The target is the protein listed as RNA signal recognition particle 4.5S RNA, from Pseudomonadota.

Target sequence: MQYVDGFLAAVPTDKKQEYIEHASMAAEVFRDYGAIRLVENWGDDVPDGEVTSMPMAVQCKPGETVVMSWIIWPSKEARDAGIEAR

Starting antibody Fv, numbered sequentially along each chain: VH: QVQLVQSGAEVRKPGASVTVSCKTSGYTFTDYNIVWVRQAPGQGLEWMGVIVRKNGVTYFAQKFKGRVTLTRDTSTSTVFMELSSLRSDDTAIYYCARLDSRDRGGKRSNIFDFWGQGTLVTVSS VL: DIVMTQSPLSLPVTPGEAASISCRSSQSLGFPPFPQSLDWYLQKPGQSPQLLIYLVSNRFTGVPHRFSGSGSGTEFTLKISRVEAEDVGVYYCMQGFAYYTFGQGTKVEIK

Predicted complex (target, then binder):
Amino acid sequence: MQYVDGFLAAVPTDKKQEYIEHASMAAEVFRDYGAIRLVENWGDDVPDGEVTSMPMAVQCKPGETVVMSWIIWPSKEARDAGIEAR
Amino acid sequence: QVQLVQSGAEVRKPGASVTVSCKTSGYTFTDYNIVWVRQAPGQGLEWMGVIVRKNGVTYFAQKFKGRVTLTRDTSTSTVFMELSSLRSDDTAIYYCARLDSRDRGGKRSNIFDFWGQGTLVTVSS
Amino acid sequence: DIVMTQSPLSLPVTPGEAASISCRSSQSLGFPPFPQSLDWYLQKPGQSPQLLIYLVSNRFTGVPHRFSGSGSGTEFTLKISRVEAEDVGVYYCMQGFAYYTFGQGTKVEIK
Repeated sequence: MQYVDGFLAAVPTDKKQEYIEHASMAAEVFRDYGAIRLVENWGDDVPDGEVTSMPMAVQCKPGETVVMSWIIWPSKEARDAGIEAR
Repeated sequence: QVQLVQSGAEVRKPGASVTVSCKTSGYTFTDYNIVWVRQAPGQGLEWMGVIVRKNGVTYFAQKFKGRVTLTRDTSTSTVFMELSSLRSDDTAIYYCARLDSRDRGGKRSNIFDFWGQGTLVTVSS
Repeated sequence: DIVMTQSPLSLPVTPGEAASISCRSSQSLGFPPFPQSLDWYLQKPGQSPQLLIYLVSNRFTGVPHRFSGSGSGTEFTLKISRVEAEDVGVYYCMQGFAYYTFGQGTKVEIK
């Protein structure tokens, strides 16, 4: 059964290109350590929420964009080995 | 007390292979990964690869893929590094080190906290 | 591959003086507030390397408080507030974001 590491972050909106370069290198490295792929989602039309929300969870500020990403691994065992090696 | 003790100096001709051992003690061998780092004479440090604690899976720097093999014997708490197709620029001190990659206060850290004494490998014709 | 560039490569100091070593990465090592895998090691003469600082600014166990680290993105600094004779050796920065890459080293010596 595939295993997923999920991440949520607030990234300065004006640093999107730098973030893309960083994430692209991360994806290459994680694949070499046994991941299937890394998926990055740059926030668009993200709900503000009432009790909680993605923006609240990361204390997103004006001028920042919520990013949701995940790493897909073939198994938990493969994920644990790759993460610990890294 | 944690100790990593490496095998003695080696001399080889170009094209040969060499194996360096790293015997660990003072901790549970399967709780930590082992990395290999080399240092050519008068030069800096160069990471070569890692062998993972749980399952013995190995990962290598691109430069060394295909020439380096890492193996282990859990019954003797020993890691072995074999470097094949040696050339003169492989002359270096080879270190094993313990990699502690455990989560600390919600932060992933990857530190080389204990090092072996180093093993000089000389490649000369 | 991420290249780590240190400056200066040689740093003669008088005991009691402050010392500062720069480390620059060819690519960003992360985005605050996320941890940045930038560590500092010291190799004293005739010894194996030893860890000083991990994750930019955290002192490893037993490391004197005169050592401090700072920086973010591509620019990082190790400072020694008052150099002592025992601080002589070669200092290496290391990135752990994409595999592991060391800087060239900075040799600190007493003048």

All structures and binding effects here are computed, not measured.

For the heavy-chain K54->Q/L99->K mutant, predicted binding strength grows. In CDR-H2, Q54 trades a salt bridge with target D80 for contact with E84. In CDR-H3, leucine only grazes target E84 and A85, whereas lysine hydrogen-bonds to their backbone and that of R86. An amine plausibly suits the carbonyls at this helix end, though neither substitution is isolated. Both enter the baseline.

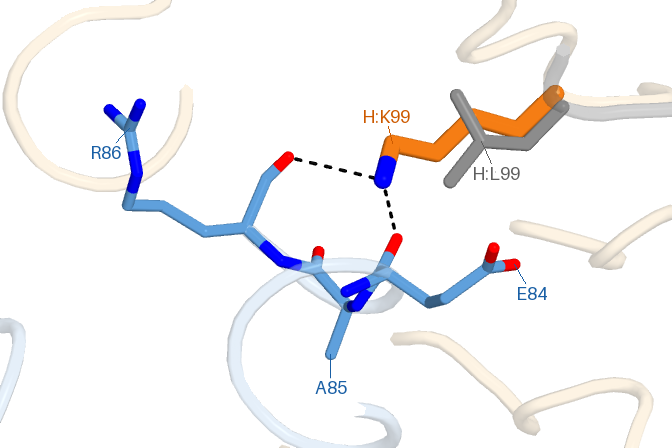
Heavy-chain L99->K by target E84, A85 and R86, with the old side chain gray, the new orange and target residues blue. Dashes in these pictures mark polar contacts in a single prediction; some don't hold up in repeat predictions, and the text doesn't count them.

Following heavy-chain K99->L/light-chain Y99->R, the complex shows impaired predicted binding. Leucine forfeits the lysine's backbone hydrogen bonds. In CDR-L3, arginine forms a salt bridge with target D32 but lacks tyrosine's packing against V29, D32 and Y33. Either loss could be responsible.

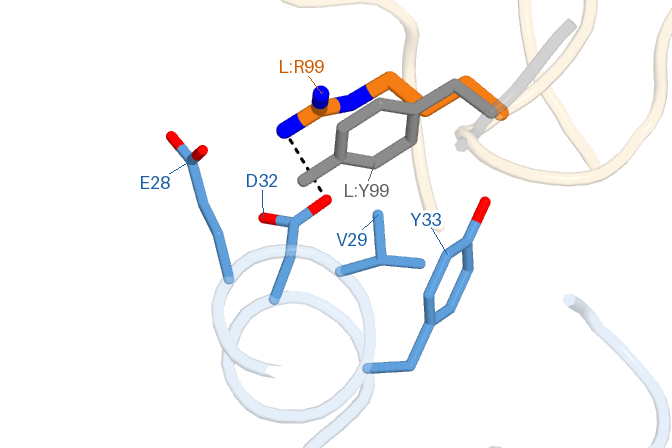
Light-chain Y99->R by target V29, D32 and Y33.

If heavy-chain V52->M/light-chain F31->A is introduced, the predicted verdict is impairment. In CDR-H2, methionine keeps target A85 and exchanges A81 for E84. In CDR-L1, alanine holds none of phenylalanine's contacts with target V11, K15, E18, Y19 and H22, making the missing ring the likelier cause.

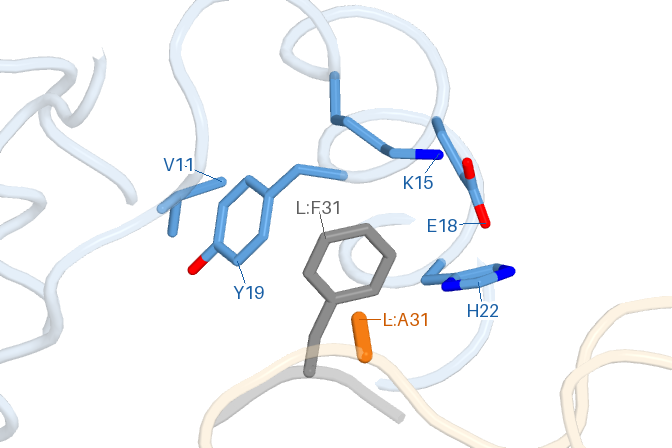
Light-chain F31->A by target V11, K15, E18, Y19 and H22.

For the heavy-chain N33->R/light-chain G96->I mutant, modelled binding strength shrinks sharply. In CDR-H1, arginine rests against target E84 without asparagine's hydrogen bond to its backbone. In CDR-L3, isoleucine only brushes target R86, and heavy-chain N110 loses its bond to that residue's backbone. Added bulk may crowd this region.

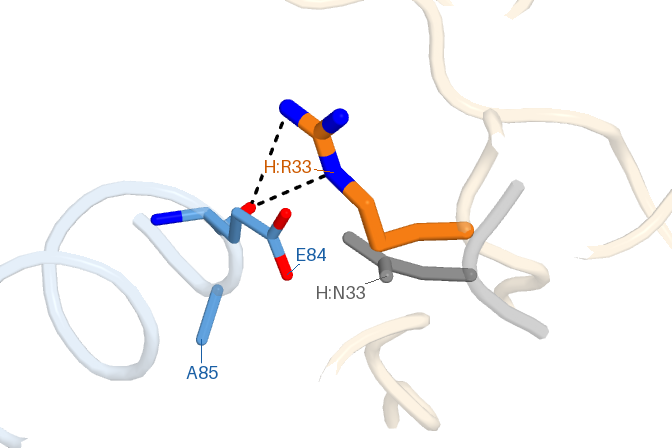
Heavy-chain N33->R by target E84 and A85.

Following light-chain P33->Y, the complex shows improved predicted binding. This CDR-L1 proline has no stable target contact. Tyrosine lies against strand residues F7, L8, A9 and S69 and helix residue Y19, hydrogen-bonding to Y19 and S69. A ring with a hydroxyl appears well matched to this partly greasy, partly polar site. It joins the baseline.

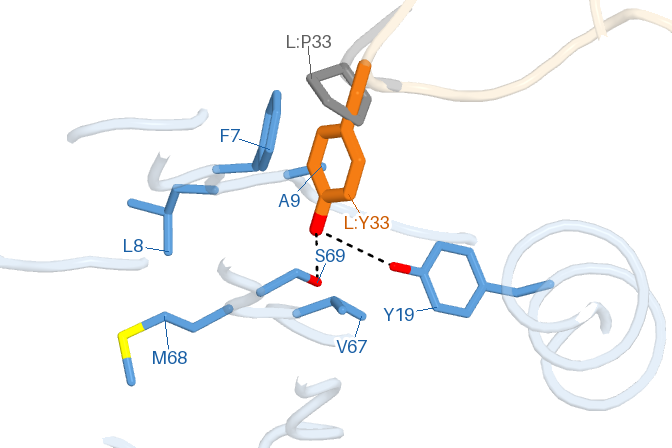
Light-chain P33->Y by target F7, L8, A9, Y19 and S69.

If light-chain Y33->P/Y99->F is introduced, the computed verdict is essentially no change. Proline retains only target F7. F99 loses the bond to target D32 and contact with V29, but stays against D32 and Y33 and bonds to target Y33 through its own backbone. Phenylalanine might offset the reversion, but the contacts do not clearly explain the tie. The baseline stands.

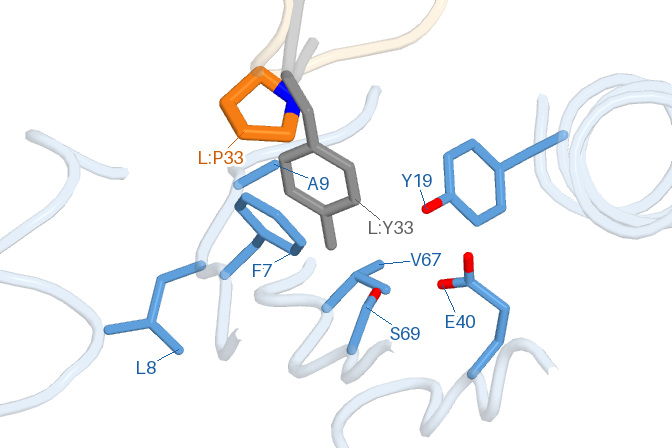
Light-chain Y33->P by target F7, L8, A9, Y19 and S69.

For the heavy-chain K99->L/light-chain Y33->P mutant, predicted binding strength shrinks. Leucine gives up the bonds to the target's E84–R86 backbone, and proline touches only A9. Both parts of the interface lose polar anchors, so the cost cannot be assigned to either.

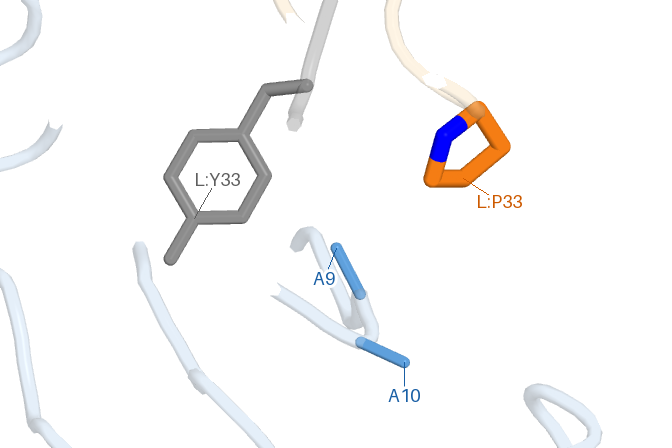
Light-chain Y33->P by target A9 and A10, with the old binder laid onto the new pose.

Following light-chain F34->V, the complex shows impaired modelled binding. This CDR-L1 phenylalanine contacts target F7, F30 and R86, while valine just reaches R86. Neighboring light-chain Y33 also loses L8, A9 and its bond to Y19, though it gains one to E40. The ring probably both fills space and positions the loop.

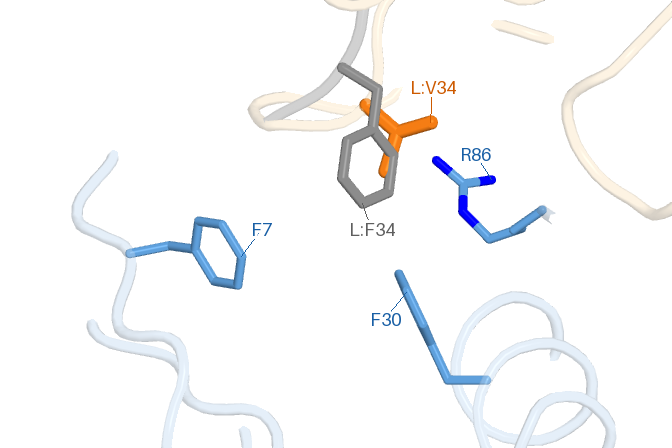
Light-chain F34->V by target F7, F30 and R86.

If heavy-chain V52->L/light-chain F31->W is introduced, the predicted verdict is impairment. Leucine adds target E84 to A81 and A85, while heavy-chain V50 loses A85, as it does with methionine at 52. Tryptophan keeps target Y19 and H22, swapping A23 for A26 and F30. Both larger residues reach further, so the contacts offer no clear explanation.

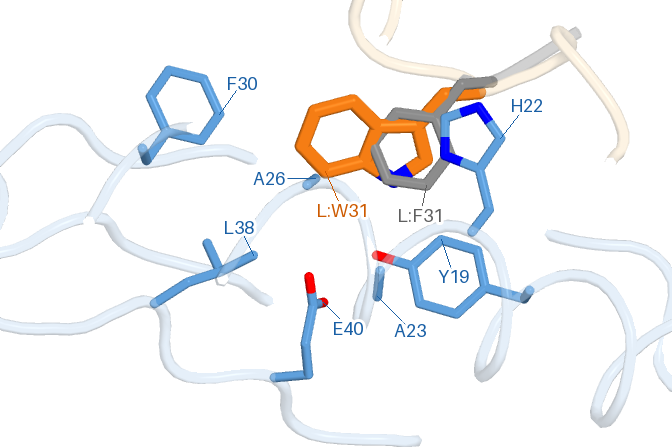
Light-chain F31->W by target Y19, H22, A23, A26 and F30.

For the heavy-chain Y59->N/light-chain F34->Y mutant, expected binding strength shrinks. In CDR-H2, asparagine still touches target Y33 and moves its hydrogen bonding from that residue's backbone to D32, but loses A85. Light-chain Y34 keeps only target F30, dropping F7 and R86. The new polar bonds seemingly cannot repay the lost packing.

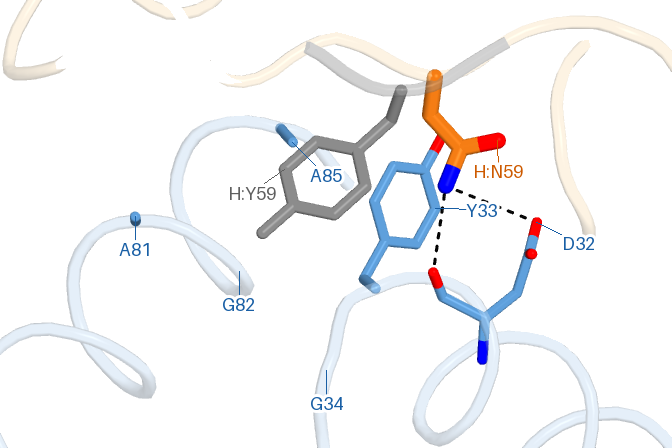
Heavy-chain Y59->N by target D32, Y33 and A85.

Following light-chain P32->M, the complex shows impaired predicted binding. This CDR-L1 proline touches target A9 and Y19, and methionine keeps only A9. Light-chain S28, F31 and Y33 also change contacts, suggesting that proline's rigidity helps set the loop's shape.

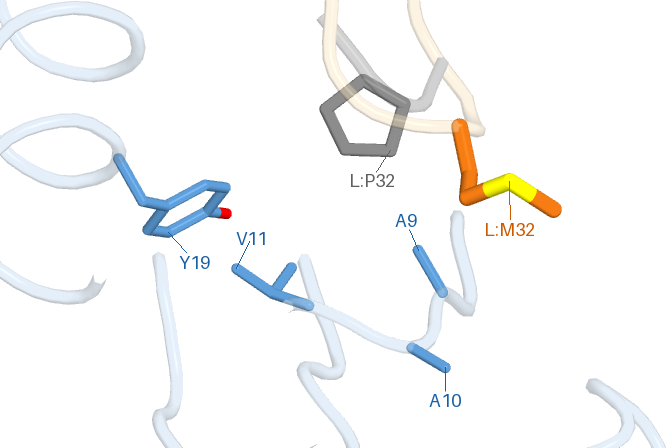
Light-chain P32->M by target A9, V11 and Y19.

If heavy-chain N33->R is introduced alone, the computed verdict is impairment. Arginine now forms a salt bridge with target E84, but again lacks the backbone hydrogen bond. A short polar side chain apparently fits better than a long, charge-matched one. The steeper earlier drop hints that light-chain G96->I adds harm, although the baselines differ.

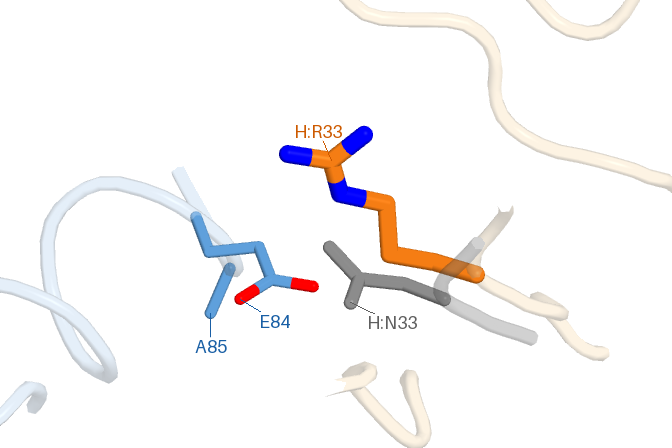
Heavy-chain N33->R by target E84 and A85.

For the light-chain L29->F/Y33->Q mutant, predicted binding strength shrinks. In CDR-L1, position 29 goes from no stable contact to skimming target H22. Glutamine preserves F7, A9 and the bond to Y19 but loses L8 and S69. It may be an incomplete substitute for tyrosine, though its effect is not isolated.

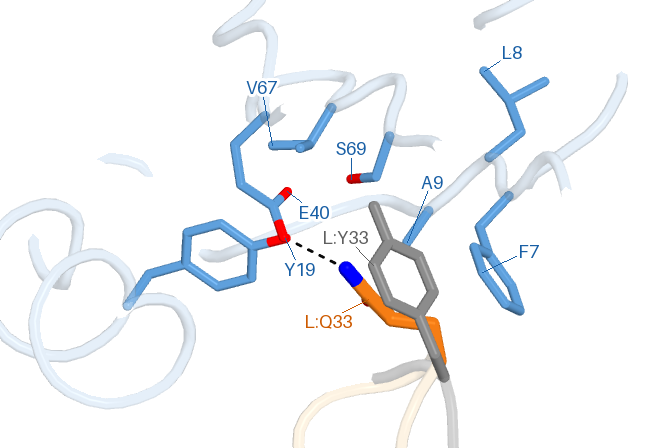
Light-chain Y33->Q by target F7, L8, A9, Y19 and S69.

Following heavy-chain V57->T/light-chain G30->V, the complex shows improved predicted binding. In CDR-H2, threonine meets target A81 where valine has no lasting contact, and heavy-chain N33 shifts its bond from E84's backbone to its side chain. In CDR-L1, valine, like glycine, only grazes target H22, but might stiffen the loop. Credit cannot be divided, and both enter the baseline.

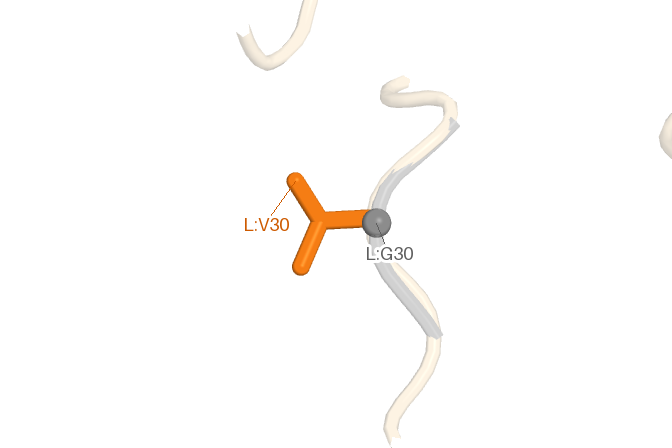
Light-chain G30->V, with no target residue close enough to draw.

If light-chain V30->Y/Y33->D is introduced, the predicted verdict is severe impairment. Y30 gains a bond to target H22 through its own backbone. Aspartate keeps F7 and bonds to L8's backbone, but loses A9, Y19 and S69. A short, charged group probably suits this largely nonpolar site poorly, though Y30 may contribute.

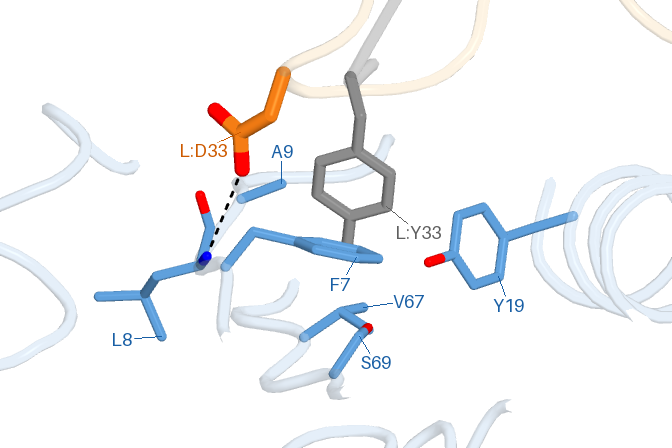
Light-chain Y33->D by target F7, L8, A9, Y19 and S69.

For the heavy-chain R108->E/light-chain P32->R mutant, computed binding strength shrinks greatly. In CDR-H3, R108 lies against target I83 and bonds to the backbone of I83 and E84. Glutamate keeps none of this and may be repelled by the acidic surroundings. Light-chain R32 loses target A9 but gains F7, bonds to Y19 and S69, and a salt bridge with E40. These gains fail to rescue the pair, perhaps partly because proline's rigidity is gone.

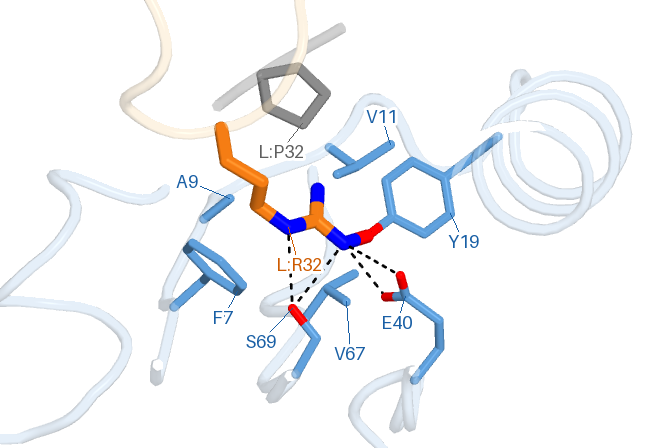
Light-chain P32->R by target F7, Y19, E40 and S69.

Following light-chain S28->I, the complex shows impaired predicted binding. This CDR-L1 position keeps its backbone bond to target H22 and adds packing against E18 and H22. However, heavy-chain N33 and R53 lose packing against target E84, and Q54 loses its bond there. A local gain may be shifting the wider fit unfavorably.

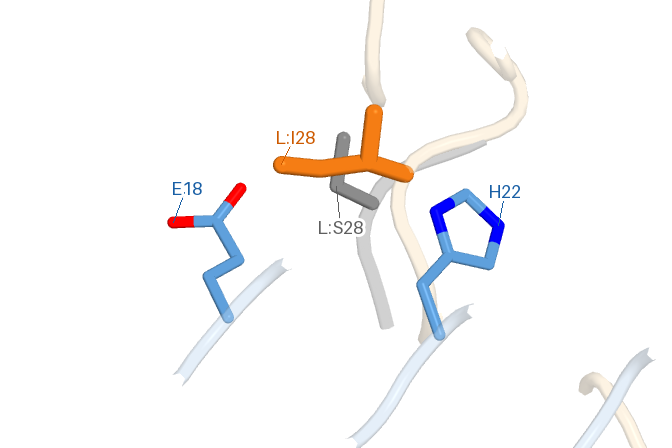
Light-chain S28->I by target E18 and H22.

The best design carries heavy-chain K54->Q/V57->T/L99->K and light-chain G30->V/P33->Y. It is predicted to bind far better than the start, with a confidently modelled interface.

Final sequence: VH: QVQLVQSGAEVRKPGASVTVSCKTSGYTFTDYNIVWVRQAPGQGLEWMGVIVRQNGTTYFAQKFKGRVTLTRDTSTSTVFMELSSLRSDDTAIYYCARKDSRDRGGKRSNIFDFWGQGTLVTVSS VL: DIVMTQSPLSLPVTPGEAASISCRSSQSLVFPYFPQSLDWYLQKPGQSPQLLIYLVSNRFTGVPHRFSGSGSGTEFTLKISRVEAEDVGVYYCMQGFAYYTFGQGTKVEIK

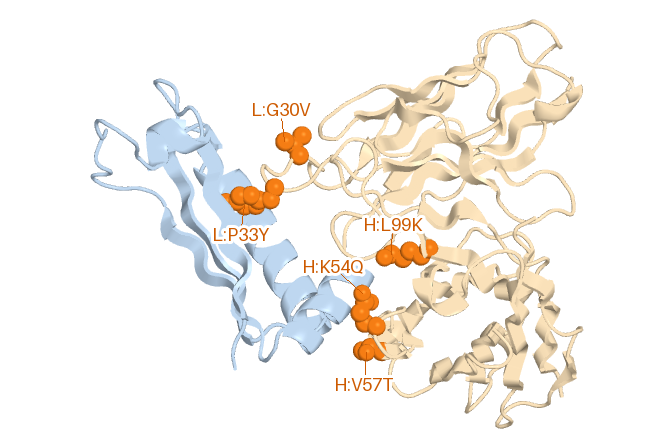
The whole final complex, with the target pale blue, the binder pale orange and side chains that differ from the start as orange spheres.

Around target I83–R86, the predictions favor hydrogen-bond donors, many aimed at the backbone: heavy-chain K99, S101, R108 and N110. Target E84 also takes bonds from heavy-chain N33 and Q54 and a salt bridge from R53, while compact V52 and T57 and aromatic Y59 cover target A81.

Across target F7, A9, Y19, H22 and F30, they favor aromatic rings on a firm loop: light-chain F31, P32, Y33 and F34. Tyrosine at 33 is the only gain shown by a single substitution. Light-chain F97 covers target H22 and M25, and light-chain 99 appears to want a ring against target D32 and Y33, with its hydroxyl possibly dispensable.

The predictions disfavor arginine at heavy-chain 33 and, in the light chain, isoleucine at 28, methionine at 32 and valine at 34. Judging from combined mutants, also avoid acids at heavy-chain 108 or light-chain 33, bulk at light-chain 96, and replacing light-chain F31 or heavy-chain K99. A new salt bridge is no assurance of better predicted binding when it displaces packing or a backbone hydrogen bond.